Q: The target is a putative beta-lactamase-inhibitor-like PepSY-like domain-containing protein from Bacteroidota.

Target sequence: MKKIMLVLACVMMTIGIQAKDVVTKVTVEELPEKAQKFIKEHFQAVQVKSVMQETDEDGVIEYTVRLKDKTEIEFDMVGAWNSVLVKKSAMPRFIVPVKVQNAIDKEFANKIIKKVENDGYSFDFDFSDGTEAEINAQGDVTELEIK

Starting minibinder: EDLRIYDDDDDDGDPEERRRRVVRLRRRAVAKRARIQREFLRTGDLRANERRLLFRVRQARRDGFSREFIAFLRRQVREFVAFALRQARRRQRQ

Here is the predicted structure of the unmutated complex.
């Protein structure tokens, strides 16, 4: 039974190599130091549930951290955060630059952030009411879809 | 097939809501490519702006989006590259 289940898990991952990412479970200590510091600084009160290392077909490595409050955090291979999704907790305030925080406070004060994506140049926000916004590093709202 | 983002919790299983989300995400992707084209016109940096669009492809793959949606995002990458190459030809004629 355990051998059969292990073989099935390996087959599923192998099939994924041709069309899907290779995903392996790793420990928090295997995360880049920058990612570990980010979690400690912004999510200290919440325990880590799992860490997955994903390697795509081009060999690009990214990490997905799942916390026990169902928060999901994605990091690149050097530990820079790419995505934060919260479900039960509030989005940490200081994960974005101060100019972006000011834009949120000014133009989205009554909205609850559920997801932030960071591509290194701008931040894409998904709010709980379905509003979507892109804000660049200077705090300019460059895309807005109000629901 | 369907979208697997936001997996299981308070996420509704309503197929109509998932379809509406796909439409929103496609529209957002086109708008993002258009903004990235404008950034390329200002910076001339093809590689950096291509990486921004490829980032979207990788995120969609990791989030378990359908092959159809991922192919749509890859088309946005190809359209950007074609745009950037056309701009390079115009500049060479000067």
């Amino acid at each position: 039974m355990k051998k059969i289940m292990l073989v099935l898990a390996c087959v599923m991952m192998t099939i994924g190599i041709q069309a899907k990412d290779v995903v392996t479970k790793v420990t928090v200590e295997e995360l880049p130091e920058k990612a570990q510091k980010f979690i400690k600084e912004h999510f200290q009160a919440v325990q880590v549930k799992s860490v997955m290392q994903e390697t795509d077909e081009d060999g690009v490595i990214e990490y997905t951290v799942r916390l026990k409050d169902k928060t999901e955090i994605e990091f690149d291979m050097v530990g820079a955060w790419n995505s934060v999704l919260v479900k039960k907790s509030a989005m940490p305030r200081f994960i974005v630059p101060v100019k972006v925080q000011n834009a949120i406070d000014k133009e989205f004060a009554n909205k609850i952030i559920k997801k932030v994506e960071n591509d290194g140049y701008s931040f894409d926000f998904d709010f709980s009411d379905g509003t979507e916004a892109e804000i660049n590093a200077q705090g300019d709202v460059t895309e807005l879809e109000i629901k | 097939e369907d979208l697997r983002i936001y997996d299981d919790d308070d996420d509704d299983g309503d197929p109509e809501e998932r379809r509406r989300r796909v439409v929103r995400l496609r529209r957002r992707a086109v708008a993002k490519r258009a903004r990235i084209q404008r950034e390329f016109l200002r910076t001339g940096d093809l590689r950096a702006n291509e990486r921004r669009l490829l980032f979207r492809v990788r995120q969609a793959r990791r989030d378990g989006f359908s092959r159809e949606f991922i192919a749509f995002l890859r088309r946005q990458v190809r359209e950007f590259v074609a745009f950037a190459l056309r701009q390079a030809r115009r500049r060479q004629r000067q």

A: Every effect on binding described here, like every structure, comes from computational prediction rather than laboratory measurement.

Q: Take R52→K + R56→E in the binder's second helix. The starting design has no reliable pose, so neither arginine has known partners. Is this mutant predicted to be worth keeping?

A: No, predicted binding declines. It finds no reliable pose either, so the starting design remains the parent.

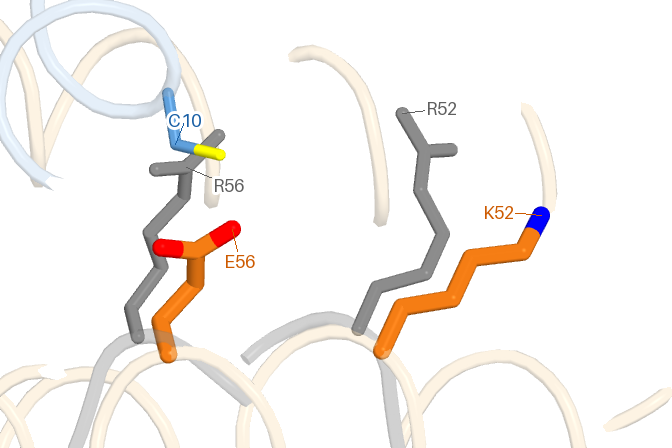
Binder R52→K + R56→E with target C10, showing old side chains in gray, new ones in orange and target residues in blue. The close-ups each come from a single predicted structure, whose polar contacts are dashed; a bond that most other predictions lack is treated as absent in the text.

Q: Is binding predicted to be better with R28→N + A48→W, in the first and second helices, where contacts are also unknown?

A: No, worse. The placement stays uncertain, leaving no contacts to explain why.

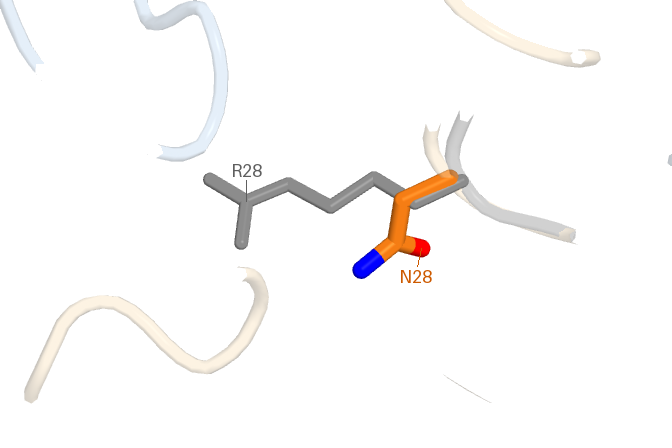
Binder R28→N, with no target residue close enough to draw.

Q: What does A48→E alone do to predicted affinity?

A: It lowers it. Glutamate, like tryptophan here, yields no settled pose.

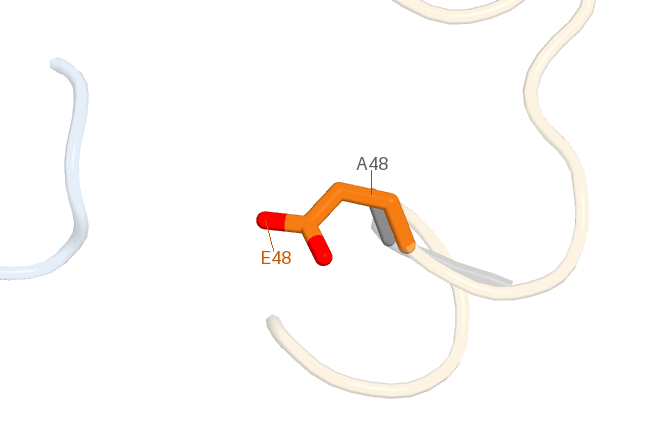
Binder A48→E, with no target residue close enough to draw.

Q: Would R35→K + Q59→T, again in the first and second helices, be worth keeping?

A: No, modelled binding weakens, and the binder still has no definite position.

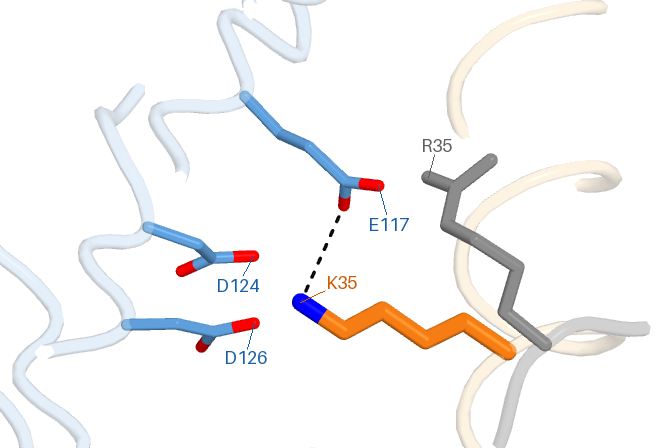
Binder R35→K with target E117, D124 and D126.

Q: Does the binder do better with F55→A + R62→Q in the second helix?

A: No, it is predicted to bind worse. It gives up an aromatic ring and a positive charge, but without a dependable pose neither can be blamed.

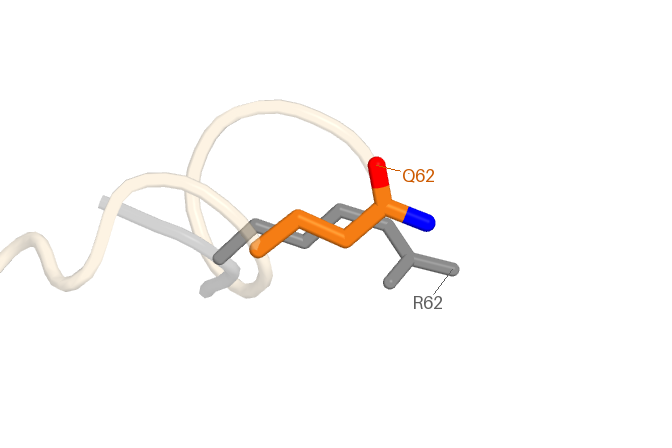
Binder R62→Q, with no target residue close enough to draw.

Q: What does R61→L + R62→K, in the same helix, do to computed affinity?

A: It falls. The docking remains unresolved, and the parent stays.

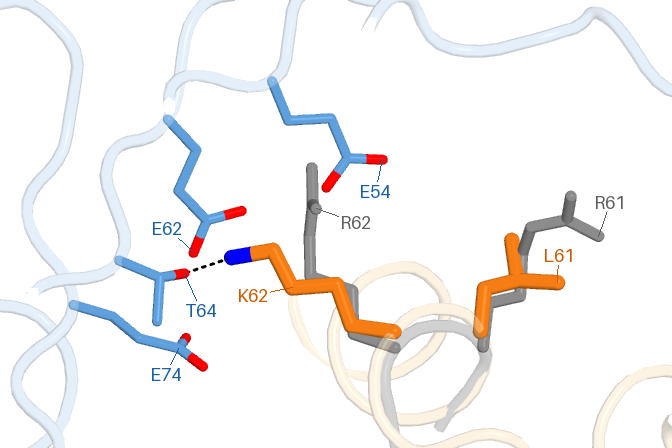
Binder R61→L + R62→K with target E54, E62, T64 and E74.

Q: R51, also in the second helix, has no known partner. Would R51→W be worth keeping?

A: Yes, predicted binding improves greatly, and this mutant becomes the parent. A definite pose appears, although W51 only grazes the target's D119 and Y121. So light a contact hardly explains the gain. The bulky ring may help orient the helix, letting its neighbors engage.

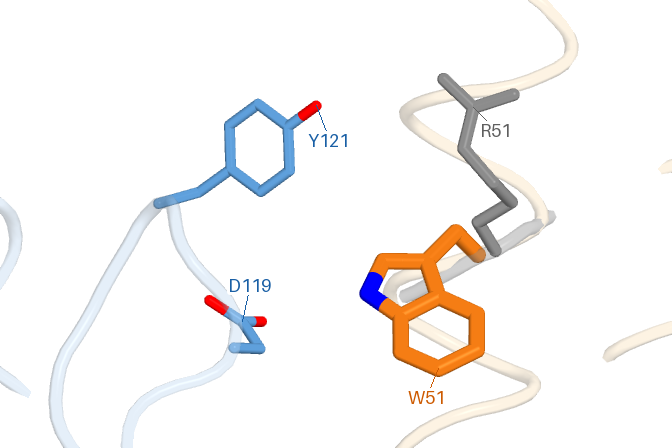
Binder R51→W with target D119 and Y121.

Q: In the second helix, R47 has no steady contact, while Q59 hydrogen-bonds to the target's E74 and E117 and rests against the latter. Is binding predicted to be better with R47→E + Q59→R?

A: No, about the same, so the parent stays. E47 finds no partner. The pose shifts, and R59 forms salt bridges with those glutamates but sits near the target's K115, whose like charge may offset the benefit.

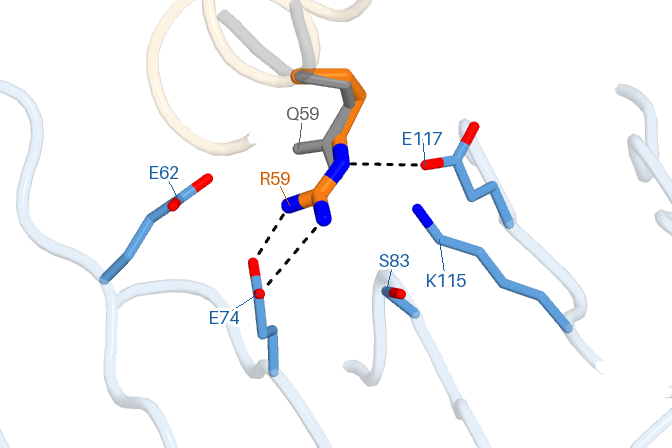
Binder Q59→R with target E74, K115 and E117.

Q: K32, in the first helix, forms salt bridges with the target's D119, D124 and E134. Binder R52 pairs with D119 and lies against Y121. What does K32→L + R52→K do to predicted affinity?

A: It drops sharply, and the pose becomes unreliable. Leucine cannot balance that acidic cluster, a likely cause, though the change at 52 may contribute.

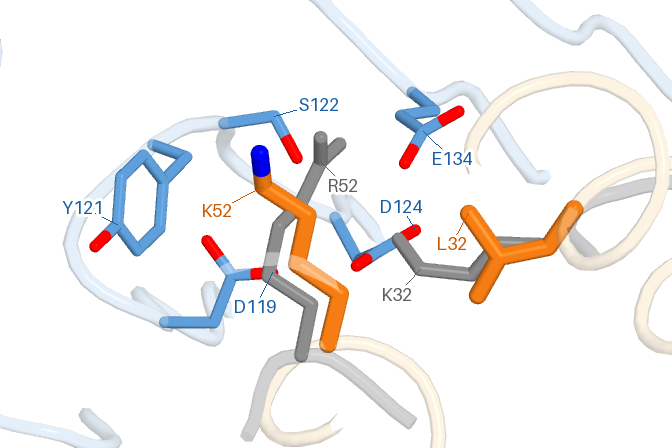
Binder K32→L + R52→K with target D119, Y121, D124 and E134.

Q: D7, in a binder loop, has no steady contact. F55 lies across the target's N82, E117, N118 and D119. Would D7→Q + F55→K be worth keeping?

A: No, modelled binding declines steeply. Q7 stays free, and K55 touches only N82, with a hydrogen bond. The binder shifts, and its R62 loses a salt bridge to the target's E62. Despite the nearby acids, this spot seems to suit a broad ring better than a charge.

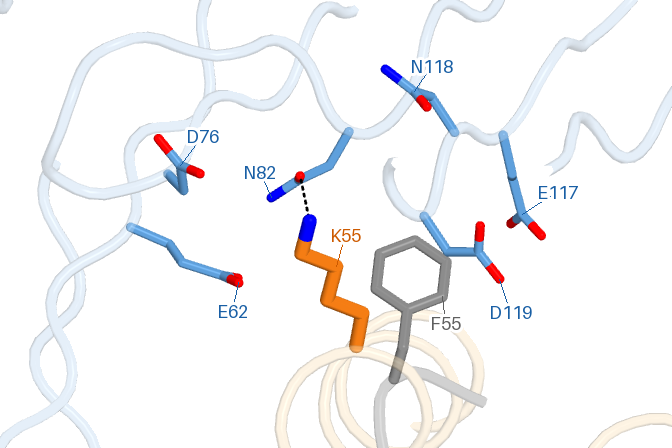
Binder F55→K with target N82, E117, N118 and D119.

Q: E16, in the first helix, has no steady contact, and Q59 still bonds to the target's E74 and E117. Does E16→R + Q59→K improve predicted binding?

A: No, it worsens it. R16 finds no partner. K59 forms salt bridges with the glutamates, but the pose moves, and binder A48 and F55 lose touch with the target's Y121 and N118, respectively. Neither mutant with a positive residue at 59 gains, so extra salt bridges seem no guarantee.

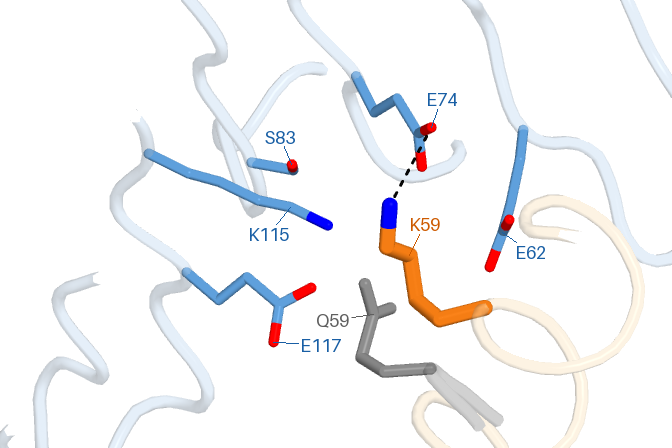
Binder Q59→K with target E74, K115 and E117.

Q: Binder R61 pairs with the target's D21. R62 forms salt bridges with the target's E54, E62 and E74 and hydrogen-bonds to T64. What does R61→T + R62→W do to computed affinity?

A: It lowers it greatly, and no dependable pose remains. Neutral side chains cannot pair with these acids. R62's network looks the larger loss, though the mutations are not separated.

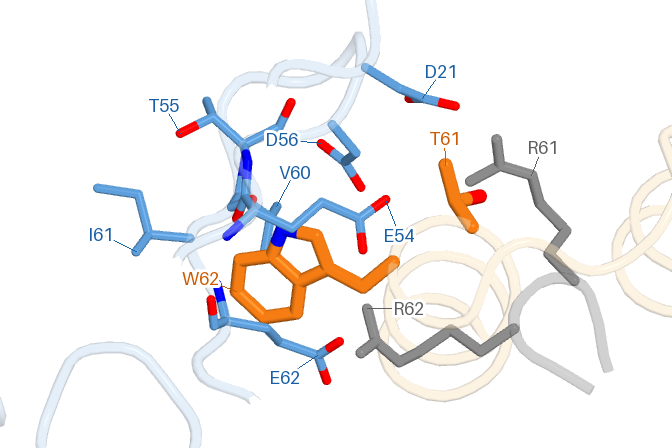
Binder R61→T + R62→W with target D21, E54 and E62.

Q: Y6, in a binder loop, rests against the target's L85 and K115, while F55 covers the patch around N82. Would Y6→L + F55→L be worth keeping?

A: No, predicted binding declines. L6 has no steady contact, L55 reaches only N82, and in the shifted pose binder Q59 loses its bond to the target's E74. Leucine probably covers too little surface at one or both positions.

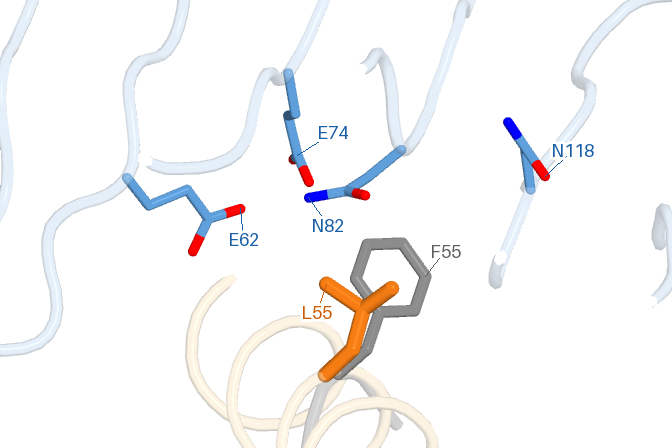
Binder F55→L with target E74, N82 and N118.

Q: In the binder's opening loop, E1 has no steady partner and D8 pairs with the target's K87. Is binding expected to be better with E1→A + D8→N?

A: No, worse. Neither new residue holds a contact, and binder R28 and R58 slip off the target's E143 and V60, respectively. Asparagine lacks the charge for the K87 salt bridge, which may have steadied the pose.

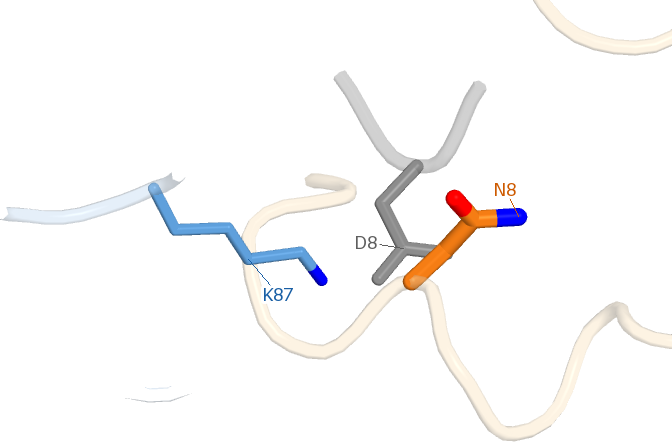
Binder D8→N with target K87.

Q: R47 has no steady contact, and R56 forms salt bridges with the target's E117 and D124. What does R47→E + R56→K do to predicted affinity?

A: It raises it, making this the parent. E47 stays free, and K56 keeps the same bridges. As the pose shifts, binder R21 and R28 replace R27 in pairing with the target's E145, and K32 gains a hydrogen bond to its S122. The benefit may come from this reseating, but neither mutation can be credited alone.

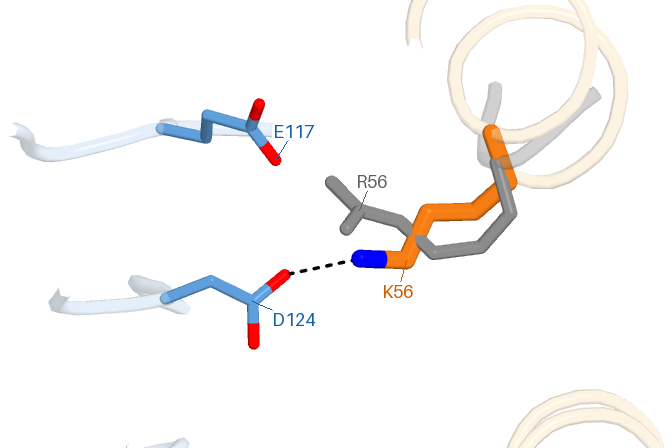
Binder R56→K with target E117 and D124.

Q: R21, in the first helix, now pairs with the target's E145, and K32 with D119, E134 and S122. Would R21→Q + K32→M be worth keeping?

A: No, computed binding weakens greatly, and the pose is no longer trustworthy. Methionine resembles lysine in length but lacks its charge. Both mutants that neutralize K32 lose the pose, suggesting that this charge matters, although each carries another mutation.

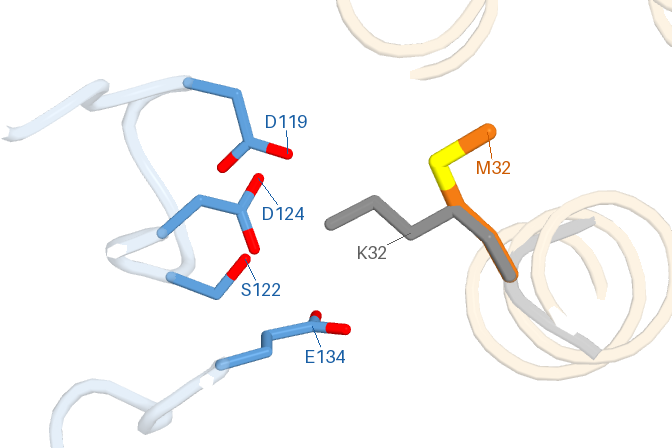
Binder K32→M with target D119, S122, D124 and E134.

Q: N49, in the second helix, just brushes the target's Y121, and A88, in the third, has no steady contact. Is binding predicted to be better with N49→Q + A88→I?

A: Yes, better, and both are carried forward. The pose adjusts, and the longer Q49 hydrogen-bonds to Y121 and lies against it. That reach is a plausible reason, though I88, still without a target contact, could help indirectly.

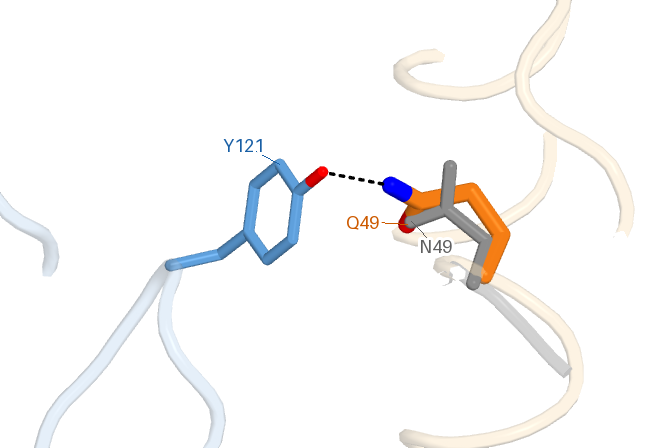
Binder N49→Q with target Y121.

Q: Which design is best overall?

A: That last mutant, carrying R47→E + N49→Q + R51→W + R56→K + A88→I. It has a confidently modelled interface and is predicted to bind far better than the start.

Final sequence: EDLRIYDDDDDDGDPEERRRRVVRLRRRAVAKRARIQREFLRTGDLEAQEWRLLFKVRQARRDGFSREFIAFLRRQVREFVAFALRQIRRRQRQ

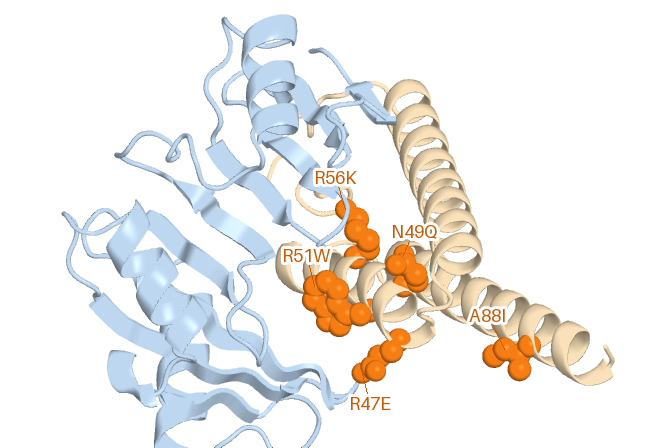
The final complex, with the target pale blue, the binder pale orange and side chains that differ from the start as orange spheres.

Q: What does this target want from a binder?

A: The predictions favor positive side chains facing its acidic strands. In the binder's first helix, K32 meets the target's D119 and E134, while R21, R24, R28 and R35 serve E132, E134, E143 and E145. In the second, R52 pairs with the target's D119, K56 with E117 and D124, R58 with E62, and R62 with E54, E62 and E74. In the third, R74 meets the target's loop residues E57 and D58.

They also favor aromatic rings at binder positions 51 and 55, over the target's N82 and D119, and glutamine at 49 to reach its Y121. At 59, neutral glutamine suffices.

Avoid neutralizing binder K32, R62 or D8, or replacing F55 with something smaller or charged, though these warnings all rest on paired mutations. Added charge that merely creates another salt bridge brings no assured gain in predicted binding.